Computational notebook: a three-helix minibinder against a DUF3310 domain-containing protein

The target was a DUF3310 domain-containing protein from Lactococcus, possibly one domain of it. The site posed a mixed chemical problem. Its strands and loops offered aromatic and greasy surface (Tyr32, Ile45, Tyr61, Phe62, Tyr71), while charged Arg33, Glu44 and Lys53 and polar Ser60, Asn69 and Asn70 lay among them. A binder had to cover the first group without leaving the second unsatisfied.

No laboratory measurements went into this work; the structures and the binding effects alike were computational predictions.

Target sequence: MNDKTMKLYHTETREDYDALMDELESKGIKWYRGQKPQEFDGFEIHESKTILKVLGNVISYFSMSVYKNNYNGFELIEYKAKKDNINPNHYKFGDIESMDFVDAVLKYGKFKAYQSHYVFNVIKYLVRAPRKNGLEDLKKAKWNLDRLIKKMEVEDDTKI

Starting binder sequence: MKEKYSREEKKKLFEQMQEYGMKVLTKRELGSKSFIEEDIRRLRELYEKLKNIDKDFLEKYMPEEIVELVKELFR

Predicted complex (target, then binder):
């Protein structure tokens, strides 16, 4: 008897993908070599067409076309971020809502479009940490900042 | 002279390799006894082609279990 179960998730947005990765981390589920869900970006190559395969405790990913061609007999779960992940109350900070602050940083910052995704996440997790997940949100903020730094370092190297 | 491959052509080959890799892995993981020899042959062809075109792209994005599978199968 094969005891393993397989689940397939479609994550249409980055927010949906990130929420799924958080849930999988809470269950101790990891990529093939043991990376935590957030330690590899399985969304960036397929974006809105990203499918996550979870078999046993192991994550993998492929495109929607691979699903349609090879897995169409399996249920596809449309994974959506929970409302509390976008609840405006955890973005509030004193007299200023964090979305107004984020908008100002992104509007007047000189970040490229792809960089803005990571800047938004850094701010989101820092603001959320004292009201939701504490230290774990700080670690997520750090991951996003490190990712931004790494992408900027590669960009500077190609200019030289 | 090497042929240039467009980004779209490279991405299509990547998705094909991903497809056959996942097909083989899923059948093995679910205990399927289905015949998969043709899938393995096509997986080998796609792996060798993509590796020759852009090894760094392959290593960056291909799911690690597929990379391990091809190393196991194609020593």

In the starting model, the binder's helix 1 ran along target residues Ile45, His46, Tyr61, Phe62 and Tyr71. Helix 3 placed Phe57 and Tyr61 near Ile45 and Glu44, and helix 4 faced Tyr32 and Arg33 with several acids. This design was the first reference.

Step 1. Introducing Phe57 to Ile (helix 3) and Glu65 to Val (helix 4) into the binder decreased its predicted affinity for the target. The reference was kept. Phe57 had rested against the target's Ile45, and Glu65 against its Tyr32. Neither new side chain could be placed reliably, so the contacts did not show which change mattered. One possible reason is that Ile lacks the aromatic ring of Phe and Val the charge of Glu.

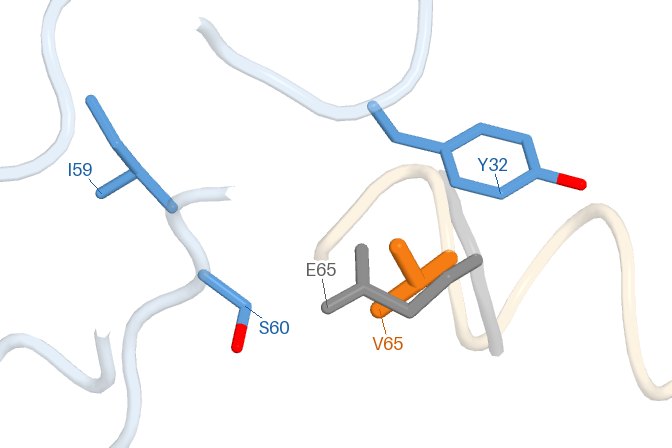
Close-up of Glu65 to Val, with the old side chain in gray, the new one in orange and target residues Tyr32, Ile59 and Ser60 in blue. The close-ups each come from a single predicted structure, whose polar contacts are dashed; the text goes by what most predictions agree on, which may be fewer bonds.

Step 2. The predicted binding call for Phe14 to Thr with Glu29 to Asp, both in helix 1, was no change. The reference stayed. Phe14 had covered the target's Ile45 and His46, while Glu29 only grazed Leu55. Thr14 and Asp29 held no lasting contact, and the binder's Gln18 lost its hydrogen bond to the backbone of target Tyr61. The contacts do not explain why such losses cost nothing in the prediction.

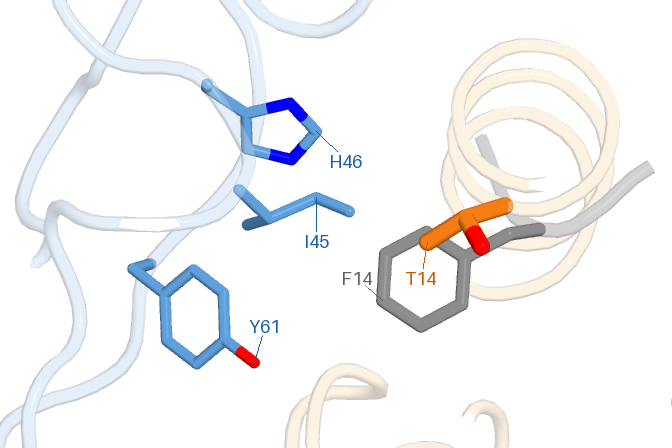
Close-up of Phe14 to Thr, with target residues Ile45, His46 and Tyr61.

Step 3. Our calculations indicated that Glu65 to Asp, in helix 4, strongly favored complex formation with the target. Asp65 was carried forward in a new reference. Glu65 had only lain against the target's Tyr32; Asp65 kept that contact and added a hydrogen bond to Ser60. The shorter acid probably suited this polar spot better.

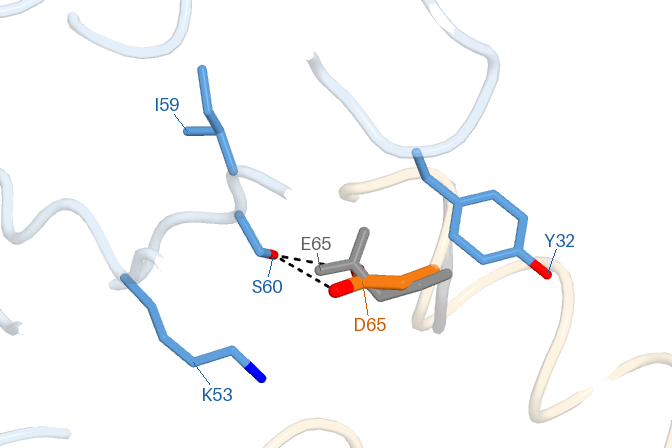
Close-up of Glu65 to Asp, with target residues Tyr32, Lys53, Ile59 and Ser60.

Step 4. Introducing Met22 to Asp and Thr26 to Val, both in helix 1, greatly decreased the binder's predicted affinity for the target. The reference was kept. Met22 had touched the target's Lys53, Phe62 and Tyr71; Asp22 formed a salt bridge with Lys53, a hydrogen bond to Tyr71 and contacts with Phe62 and Val66. Thr26 had hydrogen-bonded to Lys53 and Tyr71 and touched Met6, whereas Val26 kept only contact with Tyr71. Val has no hydroxyl, which may have contributed, but the pair cannot be separated here.

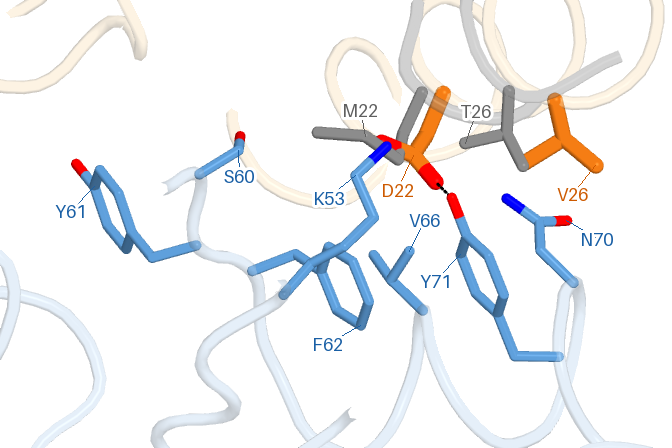
Close-up of Met22 to Asp and Thr26 to Val, with target residues Lys53, Ser60, Tyr61, Phe62, Val66, Asn70 and Tyr71.

Step 5. The predicted binding call for Pro63 to Lys, in the loop before helix 4, with Asp65 to Phe, within that helix, was a loss. The reference was kept. Pro63 had sat against the target's Tyr61; Lys63 moved to Phe40. Phe65 touched Tyr32, Ser60 and Tyr61 but gave up the hydrogen bond to Ser60. Elsewhere, binder Lys60 gained a salt bridge with target Glu44. The likeliest reason is that Phe cannot replace the polar group of Asp, though Lys63 may share the blame.

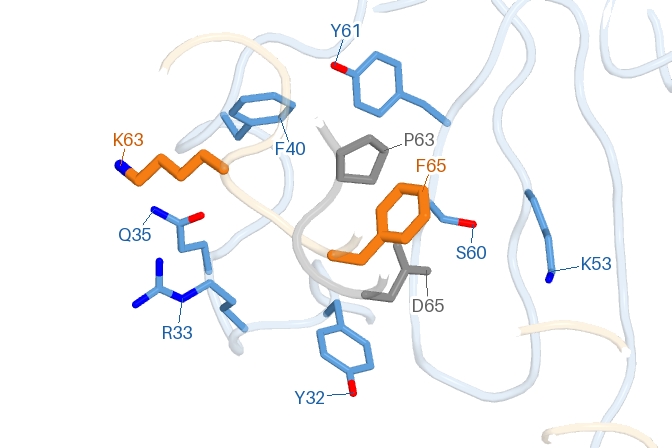
Close-up of Asp65 to Phe and Pro63 to Lys, with target residues Tyr32, Arg33, Gln35, Phe40, Lys53, Ser60 and Tyr61.

Step 6. Our calculations indicated that Asp65 to Glu with Glu68 to Asn, both in helix 4, strongly disfavored complex formation with the target. The reference was kept. Glu65 still met the target's Tyr32 and Ser60, as Asp65 had. At position 68, a salt bridge with Arg33 gave way to a hydrogen bond, while contact with Tyr32 remained. Since Glu65 had also ranked well below Asp65 in step 3, the longer acid was probably part of the problem, although its contacts looked alike.

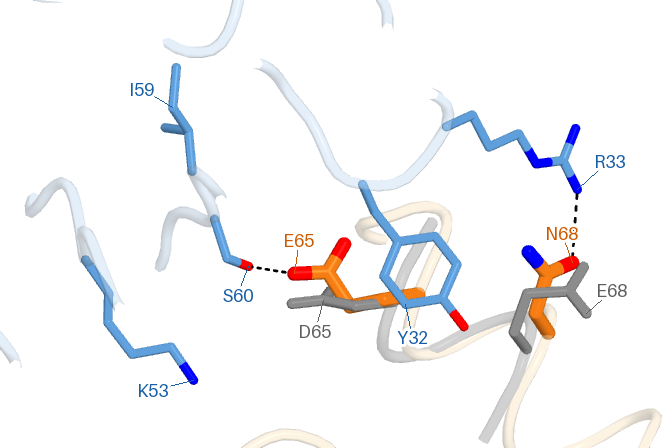
Close-up of Asp65 to Glu and Glu68 to Asn, with target residues Tyr32, Arg33, Lys53, Ile59 and Ser60.

Step 7. Introducing Gln18 to Met and Thr26 to Val, both in helix 1, decreased the binder's predicted affinity for the target. The reference was kept. Gln18 had hydrogen-bonded to the target's His46 and to the backbone of Tyr61, while covering Phe62. Met18 made only light contact with Tyr61, Phe62 and Val66. Val26 again kept Tyr71 alone. Both changes removed hydrogen-bonding side chains, a plausible shared cause.

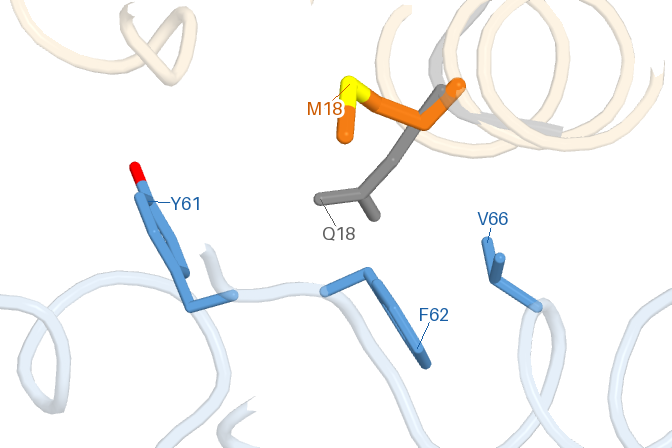
Close-up of Gln18 to Met, with the old binder laid onto the new pose and target residues Tyr61, Phe62 and Val66.

Step 8. The predicted binding call for Asp65 to Ser, in helix 4, was a loss. The reference was kept. Asp65 had contacted the target's Tyr32 and hydrogen-bonded to Ser60; Ser65 held neither steadily. Ser is polar but smaller and uncharged, so it probably could not stand in for the acid.

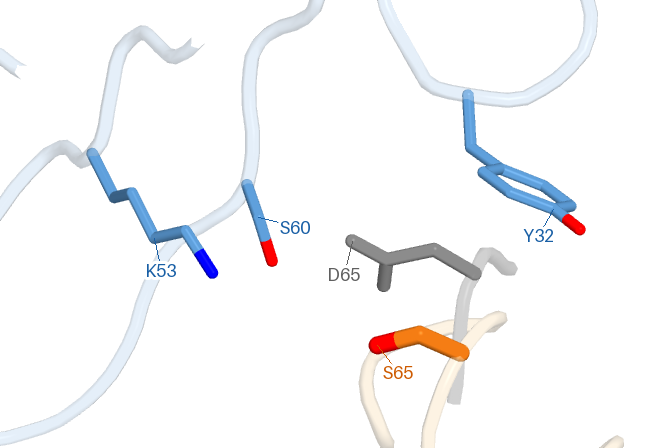
Close-up of Asp65 to Ser, with target residues Tyr32, Lys53 and Ser60.

Step 9. Our calculations indicated that Glu29 to Ala, in helix 1, disfavored complex formation with the target. The reference was kept. In this reference Glu29 formed a salt bridge with the target's Lys53 and rested on Leu55. Ala29 kept only a faint touch on Leu55. Ala carries no charge to pair with Lys53, which likely explains the drop.

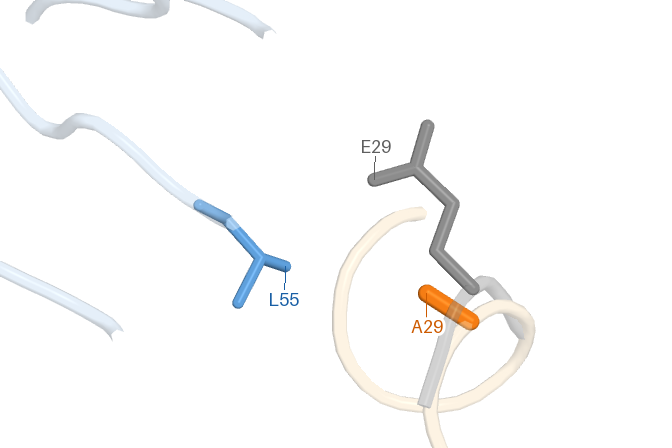
Close-up of Glu29 to Ala, with the old binder laid onto the new pose and target residue Leu55.

Step 10. Introducing Gln18 to Ala, in helix 1, greatly decreased the binder's predicted affinity for the target. The reference was kept. Gln18 had bonded to the target's His46 and the Tyr61 backbone and covered Phe62. The variant's placement was too uncertain to compare contacts, but Ala has no side-chain amide with which to make those bonds, a likely reason for the fall.

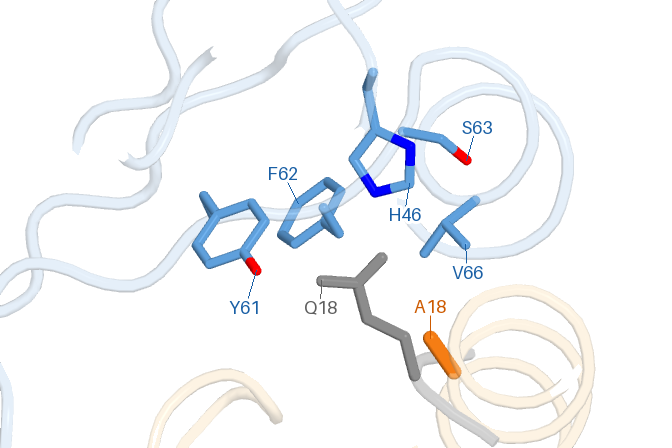
Close-up of Gln18 to Ala, with target residues His46, Tyr61, Phe62, Ser63 and Val66.

Step 11. The predicted binding call for Thr26 to Val, in helix 1, with Asn52 to Glu, in helix 2, was a loss. The reference was kept. Position 52 had no steady target contact before or after. Val26 stayed near the target's Tyr71 but lost Met6 and the hydrogen bonds to Lys53 and Tyr71. The missing hydroxyl is the likelier cause, though Glu52 was not tested alone.

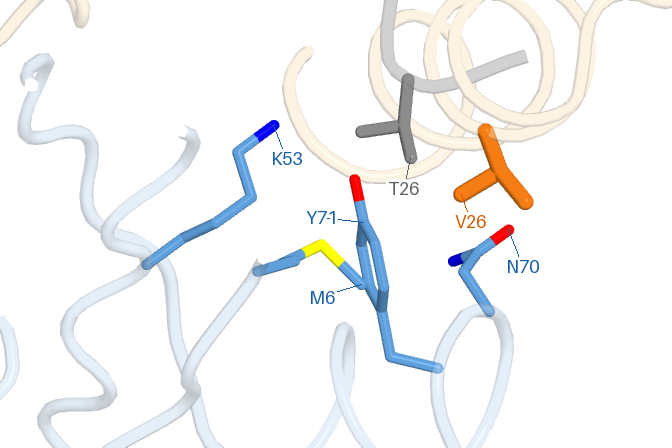
Close-up of Thr26 to Val, with target residues Met6, Lys53, Asn70 and Tyr71.

Step 12. Our calculations indicated that Tyr61 to Val, in the binder's helix 3, strongly disfavored complex formation with the target. The reference was kept. The binder's Tyr61 had hydrogen-bonded to target Glu44 and covered Glu44 and Ile45. Val61 kept Ile45, and its backbone still bonded to the target's own Tyr61, but contact with Glu44 was gone. Val has no hydroxyl to offer Glu44, probably a main cost.

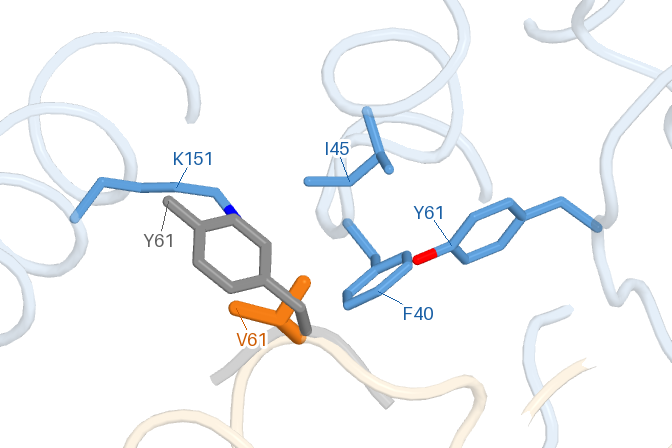
Close-up of binder Tyr61 to Val, with the old binder laid onto the new pose and target residues Phe40, Ile45, Tyr61 and Lys151.

Step 13. Introducing Glu19 to Tyr and Leu25 to Gln, both in helix 1, greatly decreased the binder's predicted affinity for the target. The reference was kept. Glu19 had touched the target's Val66 and Asn70, with a hydrogen bond to Asn70; Leu25 had only brushed Lys53. Neither replacement could be placed reliably. Tyr's bulk may have been hard to fit at position 19, but the contacts cannot confirm it.

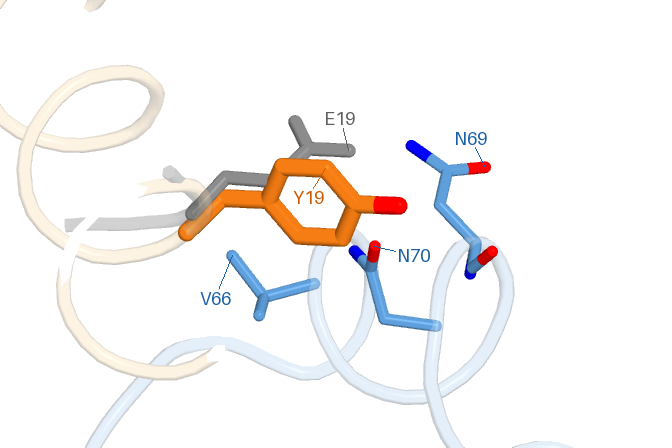
Close-up of Glu19 to Tyr, with the variant laid onto the earlier design's pose and target residues Val66, Asn69 and Asn70.

Step 14. The predicted binding call for Leu30 to Val, near the end of helix 1, was a loss. The reference was kept. Leu30 had lightly touched the target's Leu55 and Phe74; Val30 reached only Phe74. Met22 also lost its contact with Lys53 and its backbone hydrogen bond to Tyr71. The smaller side chain perhaps covered too little greasy surface.

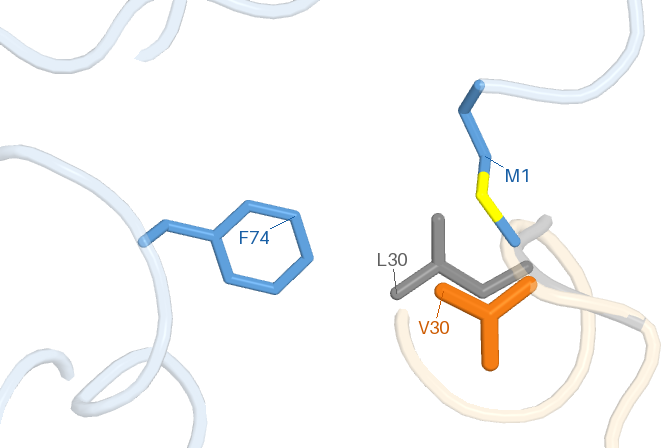
Close-up of Leu30 to Val, with the old binder laid onto the new pose and target residues Met1 and Phe74.

Step 15. Our calculations indicated that Glu19 to Leu with Met22 to Glu, both in helix 1, favored complex formation with the target. Both changes were carried forward. Leu19 kept the target's Val66 but gave up Asn70. Glu22 formed a salt bridge with Lys53 and a hydrogen bond to Tyr71, while covering Phe62, Val66 and Tyr71. Glu29 lost its own salt bridge with Lys53. Placing a negative charge beside Lys53 may have helped, but the two changes were not separated.

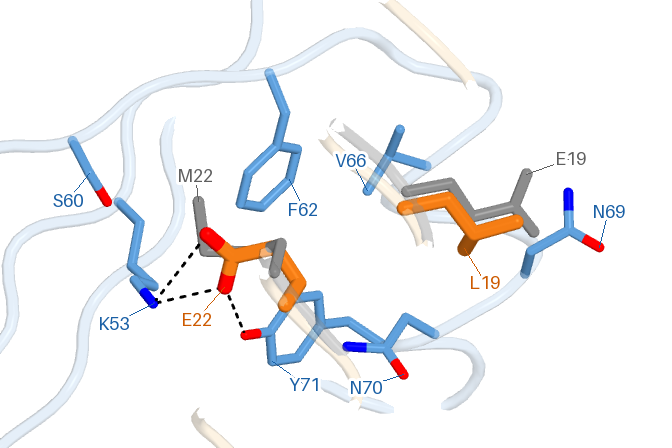
Close-up of Met22 to Glu and Glu19 to Leu, with target residues Lys53, Ser60, Phe62, Val66, Asn69, Asn70 and Tyr71.

Step 16. Introducing Phe35 to Gly, in a loop, and Glu68 to Gln, in helix 4, increased the binder's predicted affinity for the target. Both changes were carried forward. Position 35 had no steady target contact before or after. Gln68 stayed against the target's Tyr32 but lost the salt bridge with Arg33. Asp65 gained one with Lys53, while Lys60 lost its salt bridge with Glu44. These mixed exchanges do not clearly explain the gain.

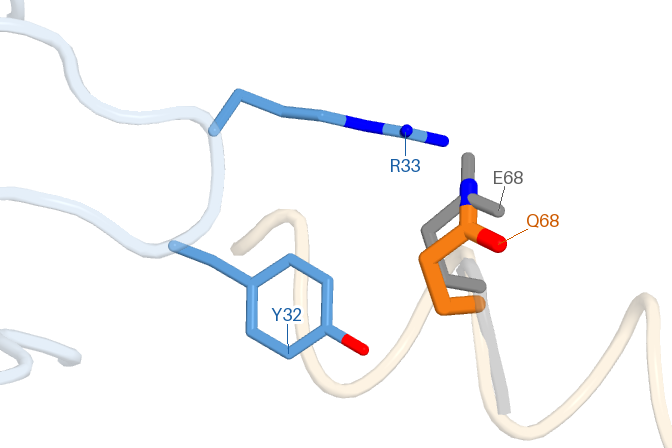
Close-up of Glu68 to Gln, with target residues Tyr32 and Arg33.

Step 17. The predicted binding call for Gln18 to Lys with Glu22 to Asp, both in helix 1, was a large loss. The reference was kept. Gln18 had bonded to the target's His46 and the Tyr61 backbone; Glu22 had paired with Lys53 and bonded to Tyr71. Neither new side chain could be placed reliably. Lys brings a positive charge in place of a neutral amide, which may suit position 18 poorly, but the pair leaves this open.

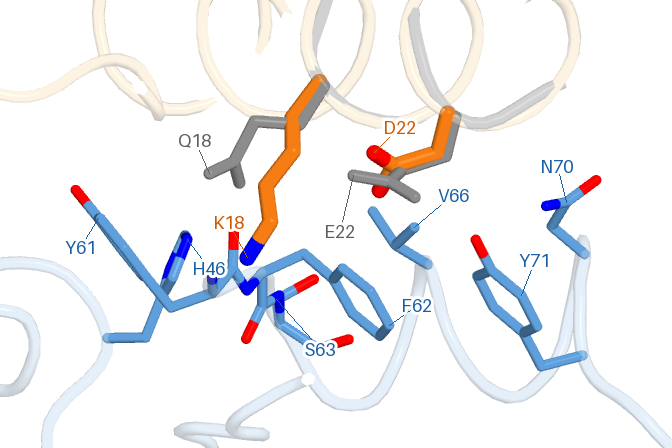
Close-up of Glu22 to Asp and Gln18 to Lys, with the variant laid onto the earlier design's pose and target residues His46, Tyr61, Phe62, Ser63, Val66, Asn70 and Tyr71.

The best design overall was the reference set in step 16, predicted to bind far better than the start. It carried Leu19, Glu22, Gly35, Asp65 and Gln68.

Final binder sequence: MKEKYSREEKKKLFEQMQLYGEKVLTKRELGSKSGIEEDIRRLRELYEKLKNIDKDFLEKYMPEDIVQLVKELFR

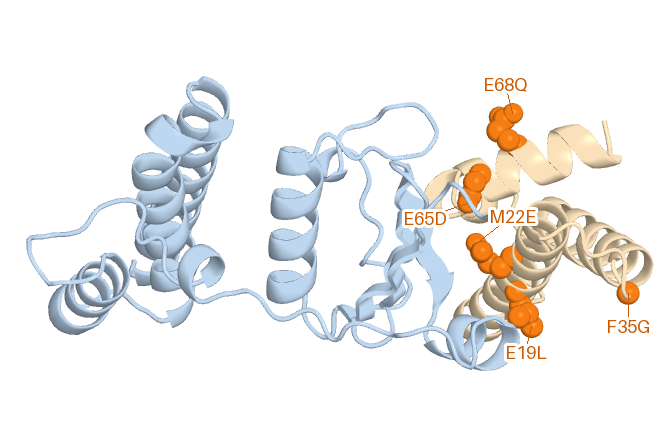
The whole final complex, with the target in pale blue, the binder in pale orange and the side chains that differ from the start as orange spheres.

What this target wants from a binder, as far as these predictions go, is greasy cover with polar groups at particular points. The clearest preference was at position 65, beside the target's Tyr32 and Ser60: Asp was favored over Glu and Ser in single changes, and Phe fared worse in a pair. Position 18 favored Gln, which can bond to His46 and the Tyr61 backbone; Ala failed alone, and Met and Lys failed in pairs. Binder Tyr61 also appeared important, covering Ile45 while bonding to Glu44.

Near Lys53 and Tyr71, the predictions favored Glu at position 22 together with Leu at 19, while Asp at 22 appeared only in losing pairs. Thr at 26 is worth keeping, since Val accompanied a loss each time, though never alone. Leu at 30 was favored over Val. Position 29 preferred Glu to Ala when Met occupied position 22, but that was not retested once Glu22 was in place.

Some contacts proved less telling. Replacing Phe14, alongside a change at 29, cost nothing in the prediction, and Gln68 did well without a salt bridge to Arg33, though it arrived with Gly35. The main things to avoid are removing the polar groups at 18, 61 and 65, and assuming that every added contact or salt bridge will improve binding.